# Shaping a nanobody against a plant deaminase domain

A protein surface that mixes charged side chains with small nonpolar patches poses a difficult chemical problem, because a binder must shield the nonpolar groups from water without stranding the charges beside them. The site considered here, formed by helices, strands and a short loop, was such a surface. It belonged to a CMP/dCMP-type deaminase domain-containing protein from green plants (Viridiplantae), possibly a single domain of it. All structures and effects were computed, and none was measured by experiment.

Target sequence: MAWRLAVVGITFFLLAKQLALNFKKKRAESDEDEDVVDYNFLTVAAKEADMAMRKEEGGPFGAVIVRDGEIVAQAHNEVLKQKDPTAHAEIVAIQKACKKLGKIELSDCVIYSSCEPCPMSFAAMYLARLPRLVYGAQAEAAHDLGFDSSHIADAIRGTSQFQKTNCTVKRIVHPEVCKVFWKNRTKVRIY

Starting nanobody: QVQLQESGGGLVQAGGSLRLSCAASERTFRFLIMGWFRQGPGKEREFAAAIRWRDGSTYYADSVKGRFTISRDNDKNTVYLQMNSLKPDDTAVYYCAAGPVVRGETTFSPSQAQYWGQGTQVTVSS

Predicted starting complex, target first:
Amino acid sequence: MAWRLAVVGITFFLLAKQLALNFKKKRAESDEDEDVVDYNFLTVAAKEADMAMRKEEGGPFGAVIVRDGEIVAQAHNEVLKQKDPTAHAEIVAIQKACKKLGKIELSDCVIYSSCEPCPMSFAAMYLARLPRLVYGAQAEAAHDLGFDSSHIADAIRGTSQFQKTNCTVKRIVHPEVCKVFWKNRTKVRIY
Amino acid sequence: QVQLQESGGGLVQAGGSLRLSCAASERTFRFLIMGWFRQGPGKEREFAAAIRWRDGSTYYADSVKGRFTISRDNDKNTVYLQMNSLKPDDTAVYYCAAGPVVRGETTFSPSQAQYWGQGTQVTVSS
């Protein structure tokens, strides 16, 4: 009885150890494959960035949104084409993806940006519930070209130098605005 | 980085057959579409056939449907193009290409390709 239980225990331990080793190997291979896949999608974003410049549609920025390994949307900066200063590559990509999927959330997608997104574009990703961002160039590359957005948060709060002088911010307590929220408090679709 | 190497081109009589092969250097192609483009004398490069690696879906240009068959070998990271009933108009340099899959598209365009082979000449004599 006792020696049979010891043999079973040793056999089970060896099997568990082998399963753990196989699990570690499989995870390492999966991480390498993910890096190659991410690189390939960043290449698509880079080609979009180049296209923005060639077509004179906006700055050299591209973005790709992927779901289950397939491109849902790819876009580049269209600020000049659309006459819309918010038409950054990431914004255009999110809009295209949501329209194509018929959804307002992208919680099962990955976004690839050729360059580190600005605060506006990152906020759009947050609101879209994108769980994963991969980017290529750092924000400094965009700053060196003249696309500097590093002080936006401070500008809103009035803690930034000179850049705040171009936008005056004022709050008014307005009872009729509050009534809109109160009247509809049980009907609002949260997103 | 994926590298593609074609083989199997050559000279064949009209009505004959050839099989092209395209070997990929890495196994990280599970999200790729792979296929063949061709460029005849004085013509633009045109799509011939493609296969989505993940589900095996195949796509053909109208000019080759019924005559060409694209297939894959998962173990060898290789895509094959079986070309039957060859015509002089099939004479071209055949390029293997690979790139990401775009959801909802049934075609594979040159702009989607991230990786290209060097090309292999196929000549169909009359």
């Amino acid at each position: 009885m006792a020696w049979r239980l010891a043999v079973v225990g040793i056999t089970f331990f060896l099997l568990a150890k082998q399963l753990a080793l196989n699990f570690k190997k499989k995870r390492a291979e999966s991480d390498e494959d993910e890096d190659v896949v991410d690189y390939n999608f960043l290449t698509v974003a880079a080609k979009e960035a180049d296209m923005a410049m060639r077509k004179e549609e906006g700055g050299p920025f591209g973005a790709v949104i992927v779901r289950d390994g397939e491109i849902v949307a790819q876009a580049h900066n269209e600020v000049l084409k659309q006459k819309d200063p918010t038409a950054h590559a990431e914004i255009v990509a999110i809009q295209k993806a949501c329209k194509k999927l018929g959804k307002i959330e992208l919680s099962d997608c990955v976004i690839y940006s050729s360059c580190e997104p600005c605060p506006m574009s990152f906020a759009a990703m947050y609101l879209a519930r994108l769980p994963r961002l991969v980017y290529g160039a750092q924000a400094e590359a965009a700053h060196d070209l003249g696309f500097d957005s590093s002080h936006i948060a401070d500008a809103i709060r009035g803690t930034s130098q000179f850049q705040k002088t171009n936008c005056t911010v004022k709050r008014i307590v307005h009872p009729e605005v509050c009534k809109v929220f109160w009247k509809n408090r049980t009907k609002v679709r949260i997103y | 980085q994926v590298q593609l190497q074609e083989s199997g081109g050559g000279l064949v009589q009209a009505g004959g057959s050839l099989r092209l092969s395209c070997a990929a250097s890495e196994r990280t192609f599970r999200f790729l579409i792979m296929g063949w483009f061709r460029q005849g004398p004085g013509k633009e490069r045109e799509f011939a056939a493609a296969i989505r690696w993940r589900d095996g879906s195949t796509y053909y240009a109208d000019s080759v449907k019924g005559r060409f068959t694209i297939s894959r070998d998962n173990d060898k990271n290789t895509v094959y193009l079986q070309m039957n009933s060859l015509k002089p108009d099939d004479t071209a340099v055949y390029y293997c290409a690979a790139g990401p899959v775009v959801r909802g598209e049934t075609t594979f365009s040159p702009s989607q390709a991230q990786y290209w082979g060097q090309g292999t000449q196929v000549t169909v004599s009359s």

Residues are numbered sequentially along each chain, without an antibody numbering scheme. Each variant was made from, and compared with, the best design so far, called the current lead. The first lead was the starting nanobody, which could not be placed reliably on the target.

## F31L and R54S

In summary, F31L in CDR1 with R54S in CDR2 was a predicted setback. The pair removed an aromatic ring and a positive charge, but without a reliable binding mode neither could be tied to a lost contact.

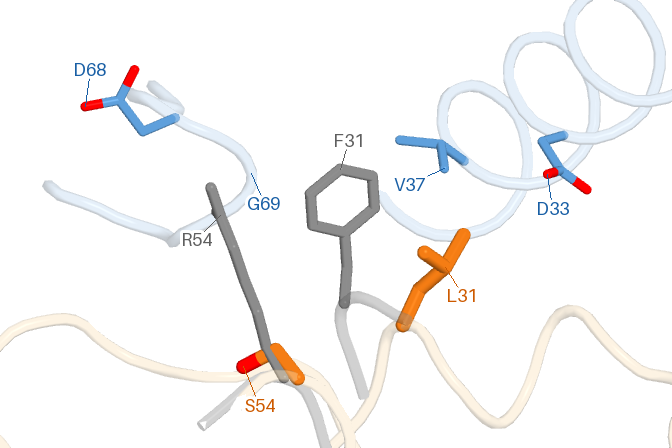
F31L and R54S with target Asp33, Val37, Asp68 and Gly69; in all close-ups, old side chains are gray, new ones orange and target residues blue. Dashes in these pictures mark polar contacts in a single prediction; the discussion ignores those that don't recur across predictions.

## F31V

For F31V alone, the computed consequence for complex formation was a loss. Placement remained uncertain, although the result suggested that a small branched side chain was a poor substitute for the ring.

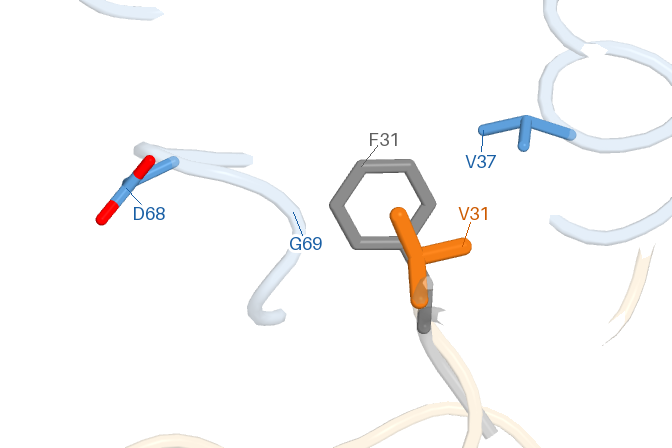
F31V with target Val37, Asp68 and Gly69.

## L32D

The L32D variant was predicted to bind the target worse. It put a carboxylate in place of a nonpolar CDR1 side chain, but no dependable contacts were available to explain the decline.

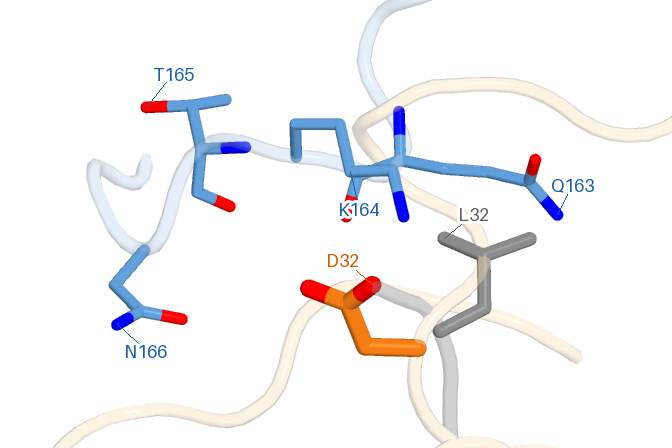
L32D with target Gln163, Lys164, Thr165 and Asn166, the old binder overlaid on the new pose.

## A113D and Y115R

Together, A113D and Y115R amounted to a modelled setback. Both added charge to CDR3, and with the complex still ill defined, their effects could not be separated.

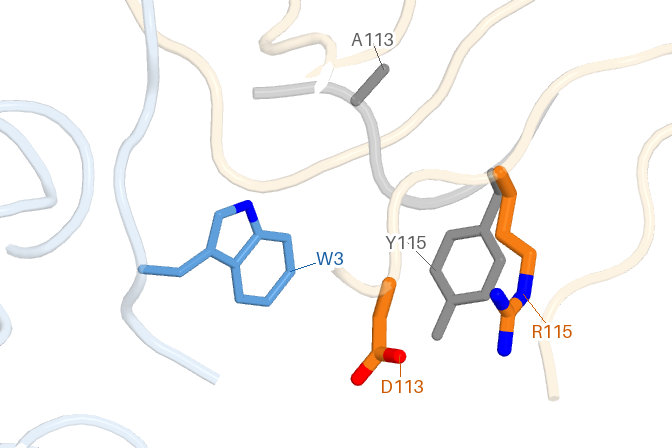
A113D and Y115R with target Trp3, the old binder overlaid on the new pose.

## F31W

F31W made no appreciable difference to predicted complex formation, and the lead was unchanged. The nanobody still lacked a settled position, but tolerance of tryptophan, unlike valine, hinted that binder position 31 favored an aromatic ring.

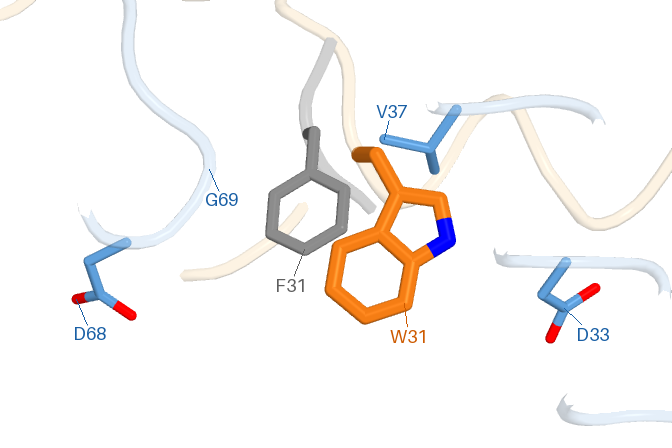
F31W with target Asp33, Val37, Asp68 and Gly69.

## E26I and Y115R

The variant combining E26I in CDR1 with Y115R was expected to bind less well. Both variants lacking the binder's Tyr115 had thus declined, though each carried a second mutation and neither gave a trustworthy structure.

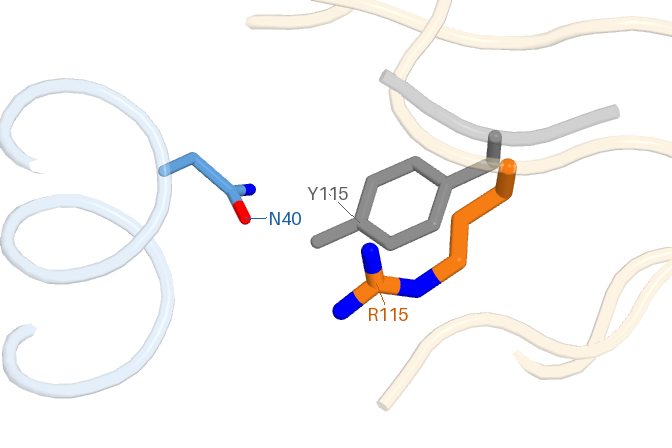
Y115R with target Asn40.

## F31L and R54Y

Pairing F31L with R54Y was a predicted step backward. The recurrence of Leu31 fitted a preference for a ring there, but the loss of the binder's Arg54 could equally have contributed, and the uncertain model could not settle the matter.

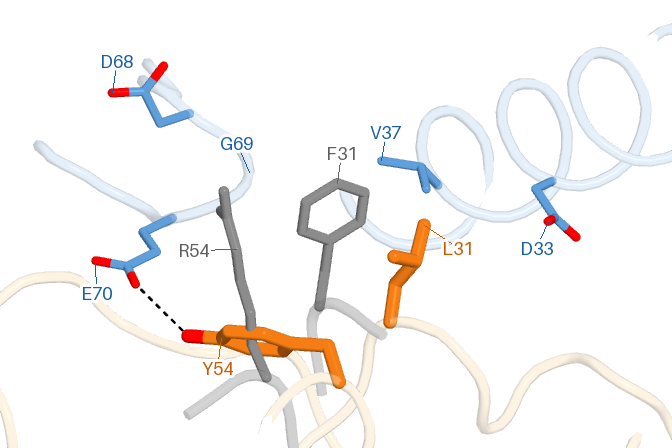
F31L and R54Y with target Asp33, Val37, Asp68, Gly69 and Glu70.

## P100K

P100K brought a computed loss in complex formation. Lysine would be expected to loosen a CDR3 backbone restrained by proline, although no credible pose supported that explanation. The starting nanobody remained the lead.

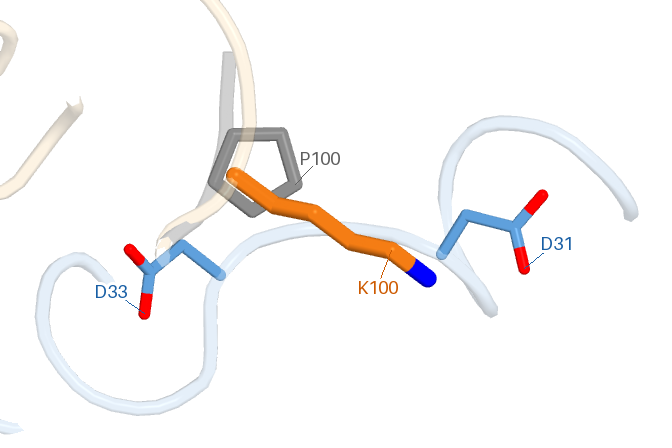
P100K with target Asp31 and Asp33, the old binder overlaid on the new pose.

## Q114L

The Q114L variant was predicted to bind the target far better, and it became the current lead. With glutamine at this CDR3 position, no binding mode had been convincing. Leucine now lay against Asn40, Thr43 and Val44 on one face of a target helix. The threonine methyl group and the valine offered a small nonpolar patch, which leucine could probably cover without the cost of stripping water from an amide.

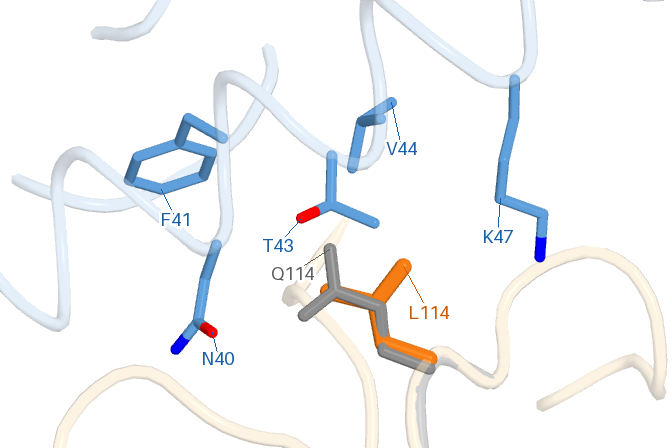
Q114L with target Asn40, Phe41, Thr43, Val44 and Lys47.

## R54K

R54K was a neutral change in the prediction and was not retained. Arginine had formed a salt bridge with target Asp68 and a hydrogen bond to its backbone, whereas lysine only grazed that residue. A backbone hydrogen bond from the binder's Ser111 to target Lys47 also disappeared. These interactions apparently contributed little net stability, as is common for polar contacts exposed to water.

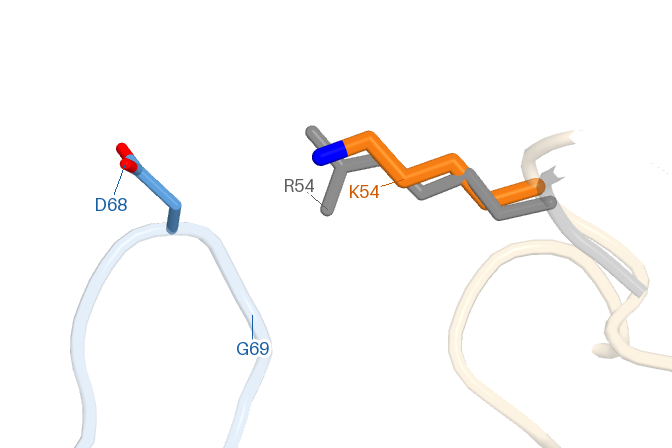
R54K with target Asp68 and Gly69.

## T28Y

T28Y left computed complex formation essentially unchanged and was set aside. In CDR1, threonine and tyrosine both rested on target Asp33 and Val36, so the larger ring found no new partner.

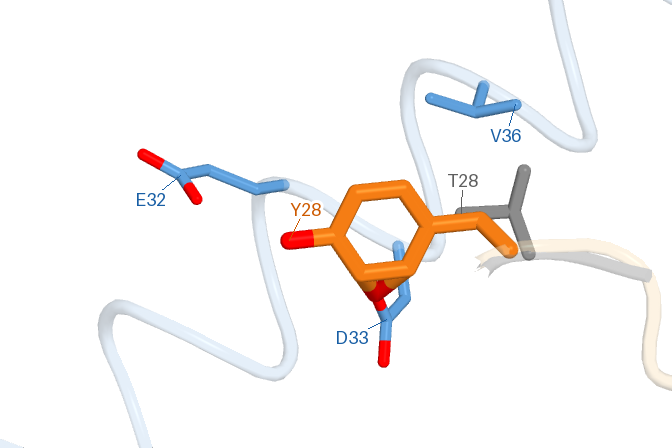
T28Y with target Glu32, Asp33 and Val36.

## R103K

The R103K variant was expected to bind about as well as the current lead, which stayed in place. Both CDR3 residues used their backbone to hydrogen-bond with target Lys100 and the backbone of target Ile71. Lysine added packing against target Leu101, but like arginine it held a positive charge near target Arg67, presumably preserving a repulsion.

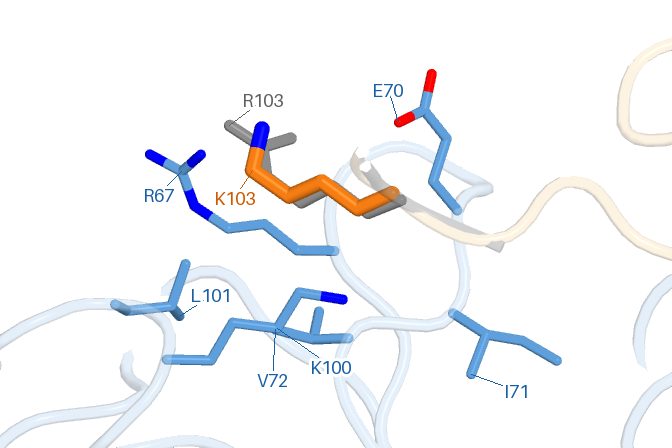
R103K with target Arg67, Glu70, Ile71, Val72, Lys100 and Leu101.

## R30W and L32Y

The combination of R30W and L32Y was neutral in the model and was not carried forward. Tyr32 packed against and hydrogen-bonded to target Asn40, which leucine had scarcely reached. However, Trp30 found no stable partner to replace the arginine's salt bridge with target Asp33, and the binder's Pro100 lost contact with target Val44. Gains and losses may have cancelled.

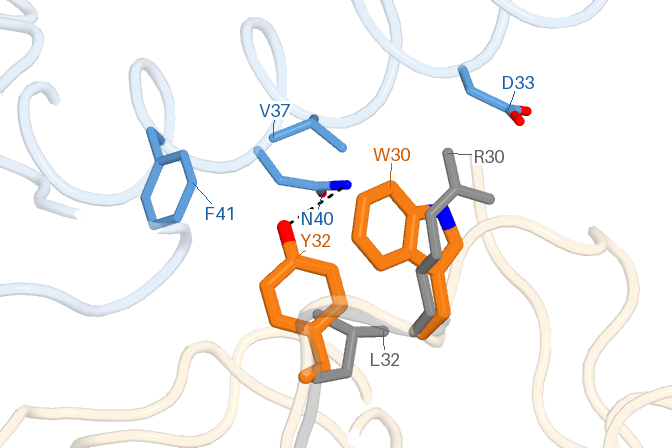
L32Y and R30W with target Asp33, Val37, Asn40 and Phe41.

## T28H

T28H had no clear consequence for predicted binding, so threonine stayed. Histidine kept the contact with target Asp33 but not that with Val36. Together with T28Y, this suggested a permissive position at the edge of the interface.

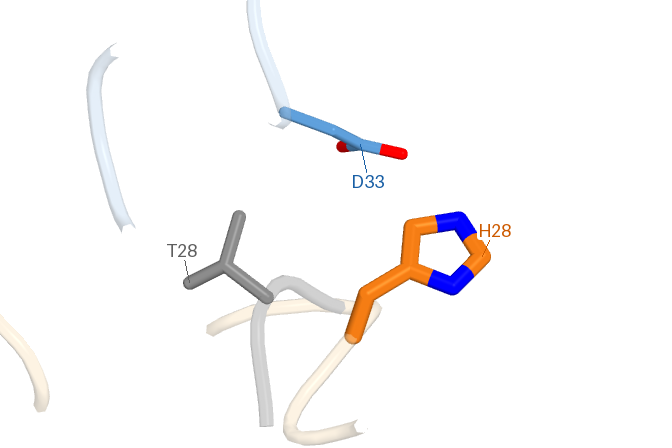
T28H with target Asp33, the old binder overlaid on the new pose.

## R30K and F31Y

The variant carrying R30K and F31Y was predicted to bind better and became the current lead. Lys30 gave up the salt bridge to target Asp33 and made no lasting contact. Tyr31 kept the phenylalanine's packing on target Val37 and Gly69 and extended it to Asp68. A hydroxyl-bearing ring plausibly suited this boundary between nonpolar and acidic surface, but neither mutation was tested alone.

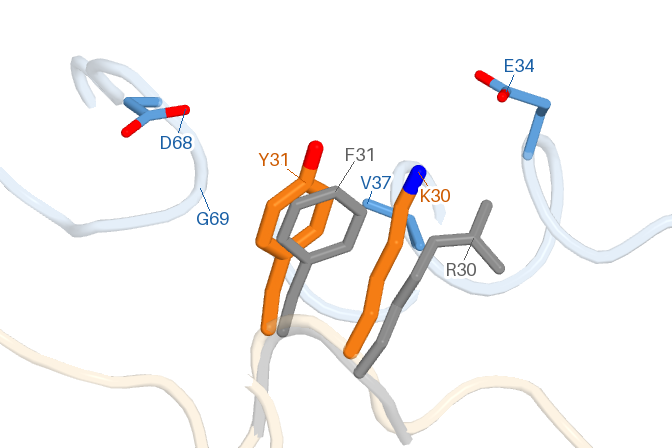
F31Y and R30K with target Glu34, Val37, Asp68 and Gly69, the old binder overlaid on the new pose.

## G99L and R103L

G99L with R103L was a predicted improvement, and both CDR3 mutations were retained. Leu103 preserved the backbone hydrogen bonds to target Ile71 and Lys100, removed the positive charge near Arg67, and packed against the target's Glu70, Val72 and Lys100. Binder position 99 made no persistent target contact before or after, and the binder's Leu114 lost its contact with target Val44. Reduced repulsion and added packing offered a plausible explanation, although Leu99 might also have helped by restraining the loop.

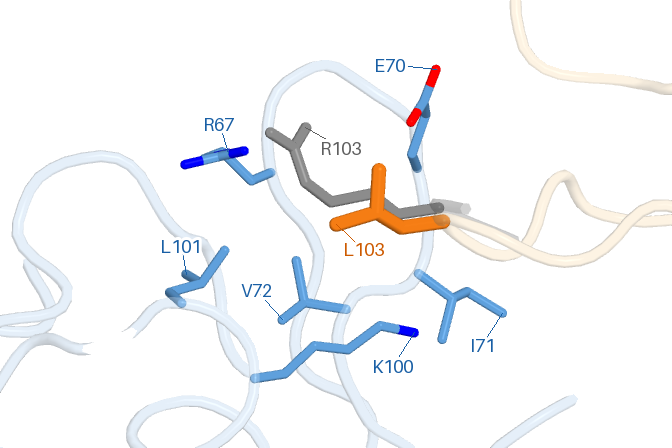
R103L with target Arg67, Glu70, Ile71, Val72, Lys100 and Leu101.

## The final design and the preferences of the site

The best design carried R30K, F31Y, G99L, R103L and Q114L. It was predicted to bind far better than the starting nanobody, with a confidently modelled interface.

Final sequence: QVQLQESGGGLVQAGGSLRLSCAASERTFKYLIMGWFRQGPGKEREFAAAIRWRDGSTYYADSVKGRFTISRDNDKNTVYLQMNSLKPDDTAVYYCAALPVVLGETTFSPSQALYWGQGTQVTVSS

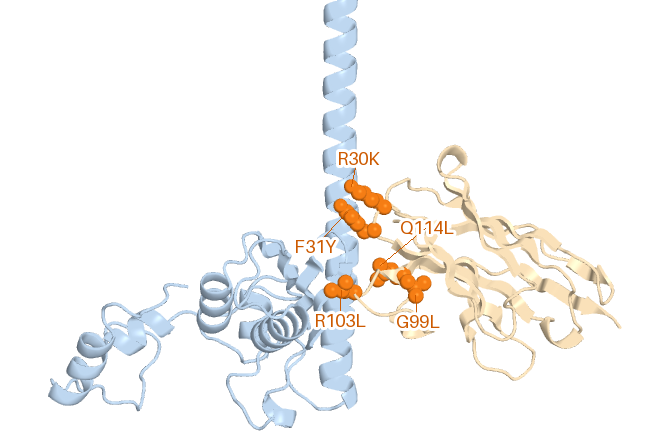
The whole final complex, with the target pale blue, the binder pale orange and side chains that differ from the start shown as orange spheres.

The predictions favored an interface carried largely by CDR3. The clearest preference was for leucine at binder position 114, against target Asn40 and Thr43. Beside it, Tyr115 hydrogen-bonded to target Asn40, and the backbones of Ser111 and Ala113 engaged target Lys47. The binder's Pro100, Val101, Val102 and Leu103 formed a nonpolar stretch along target Glu70 to Val72, with positions 101 and 103 pairing with the backbone of Ile71. At position 103, the predictions leaned toward an uncharged aliphatic residue over a positive charge near target Arg67.

In CDR1, they favored an aromatic residue at position 31, over target Val37 and Gly69, while position 28 tolerated varied side chains. The binder's Arg27, Arg52 and Arg54 formed salt bridges with target Asp33, Glu70 and Asp68, respectively, although the last appeared dispensable. The predictions argued against valine at binder position 31, aspartate at 32, lysine at 100 and, less certainly, arginine at 115.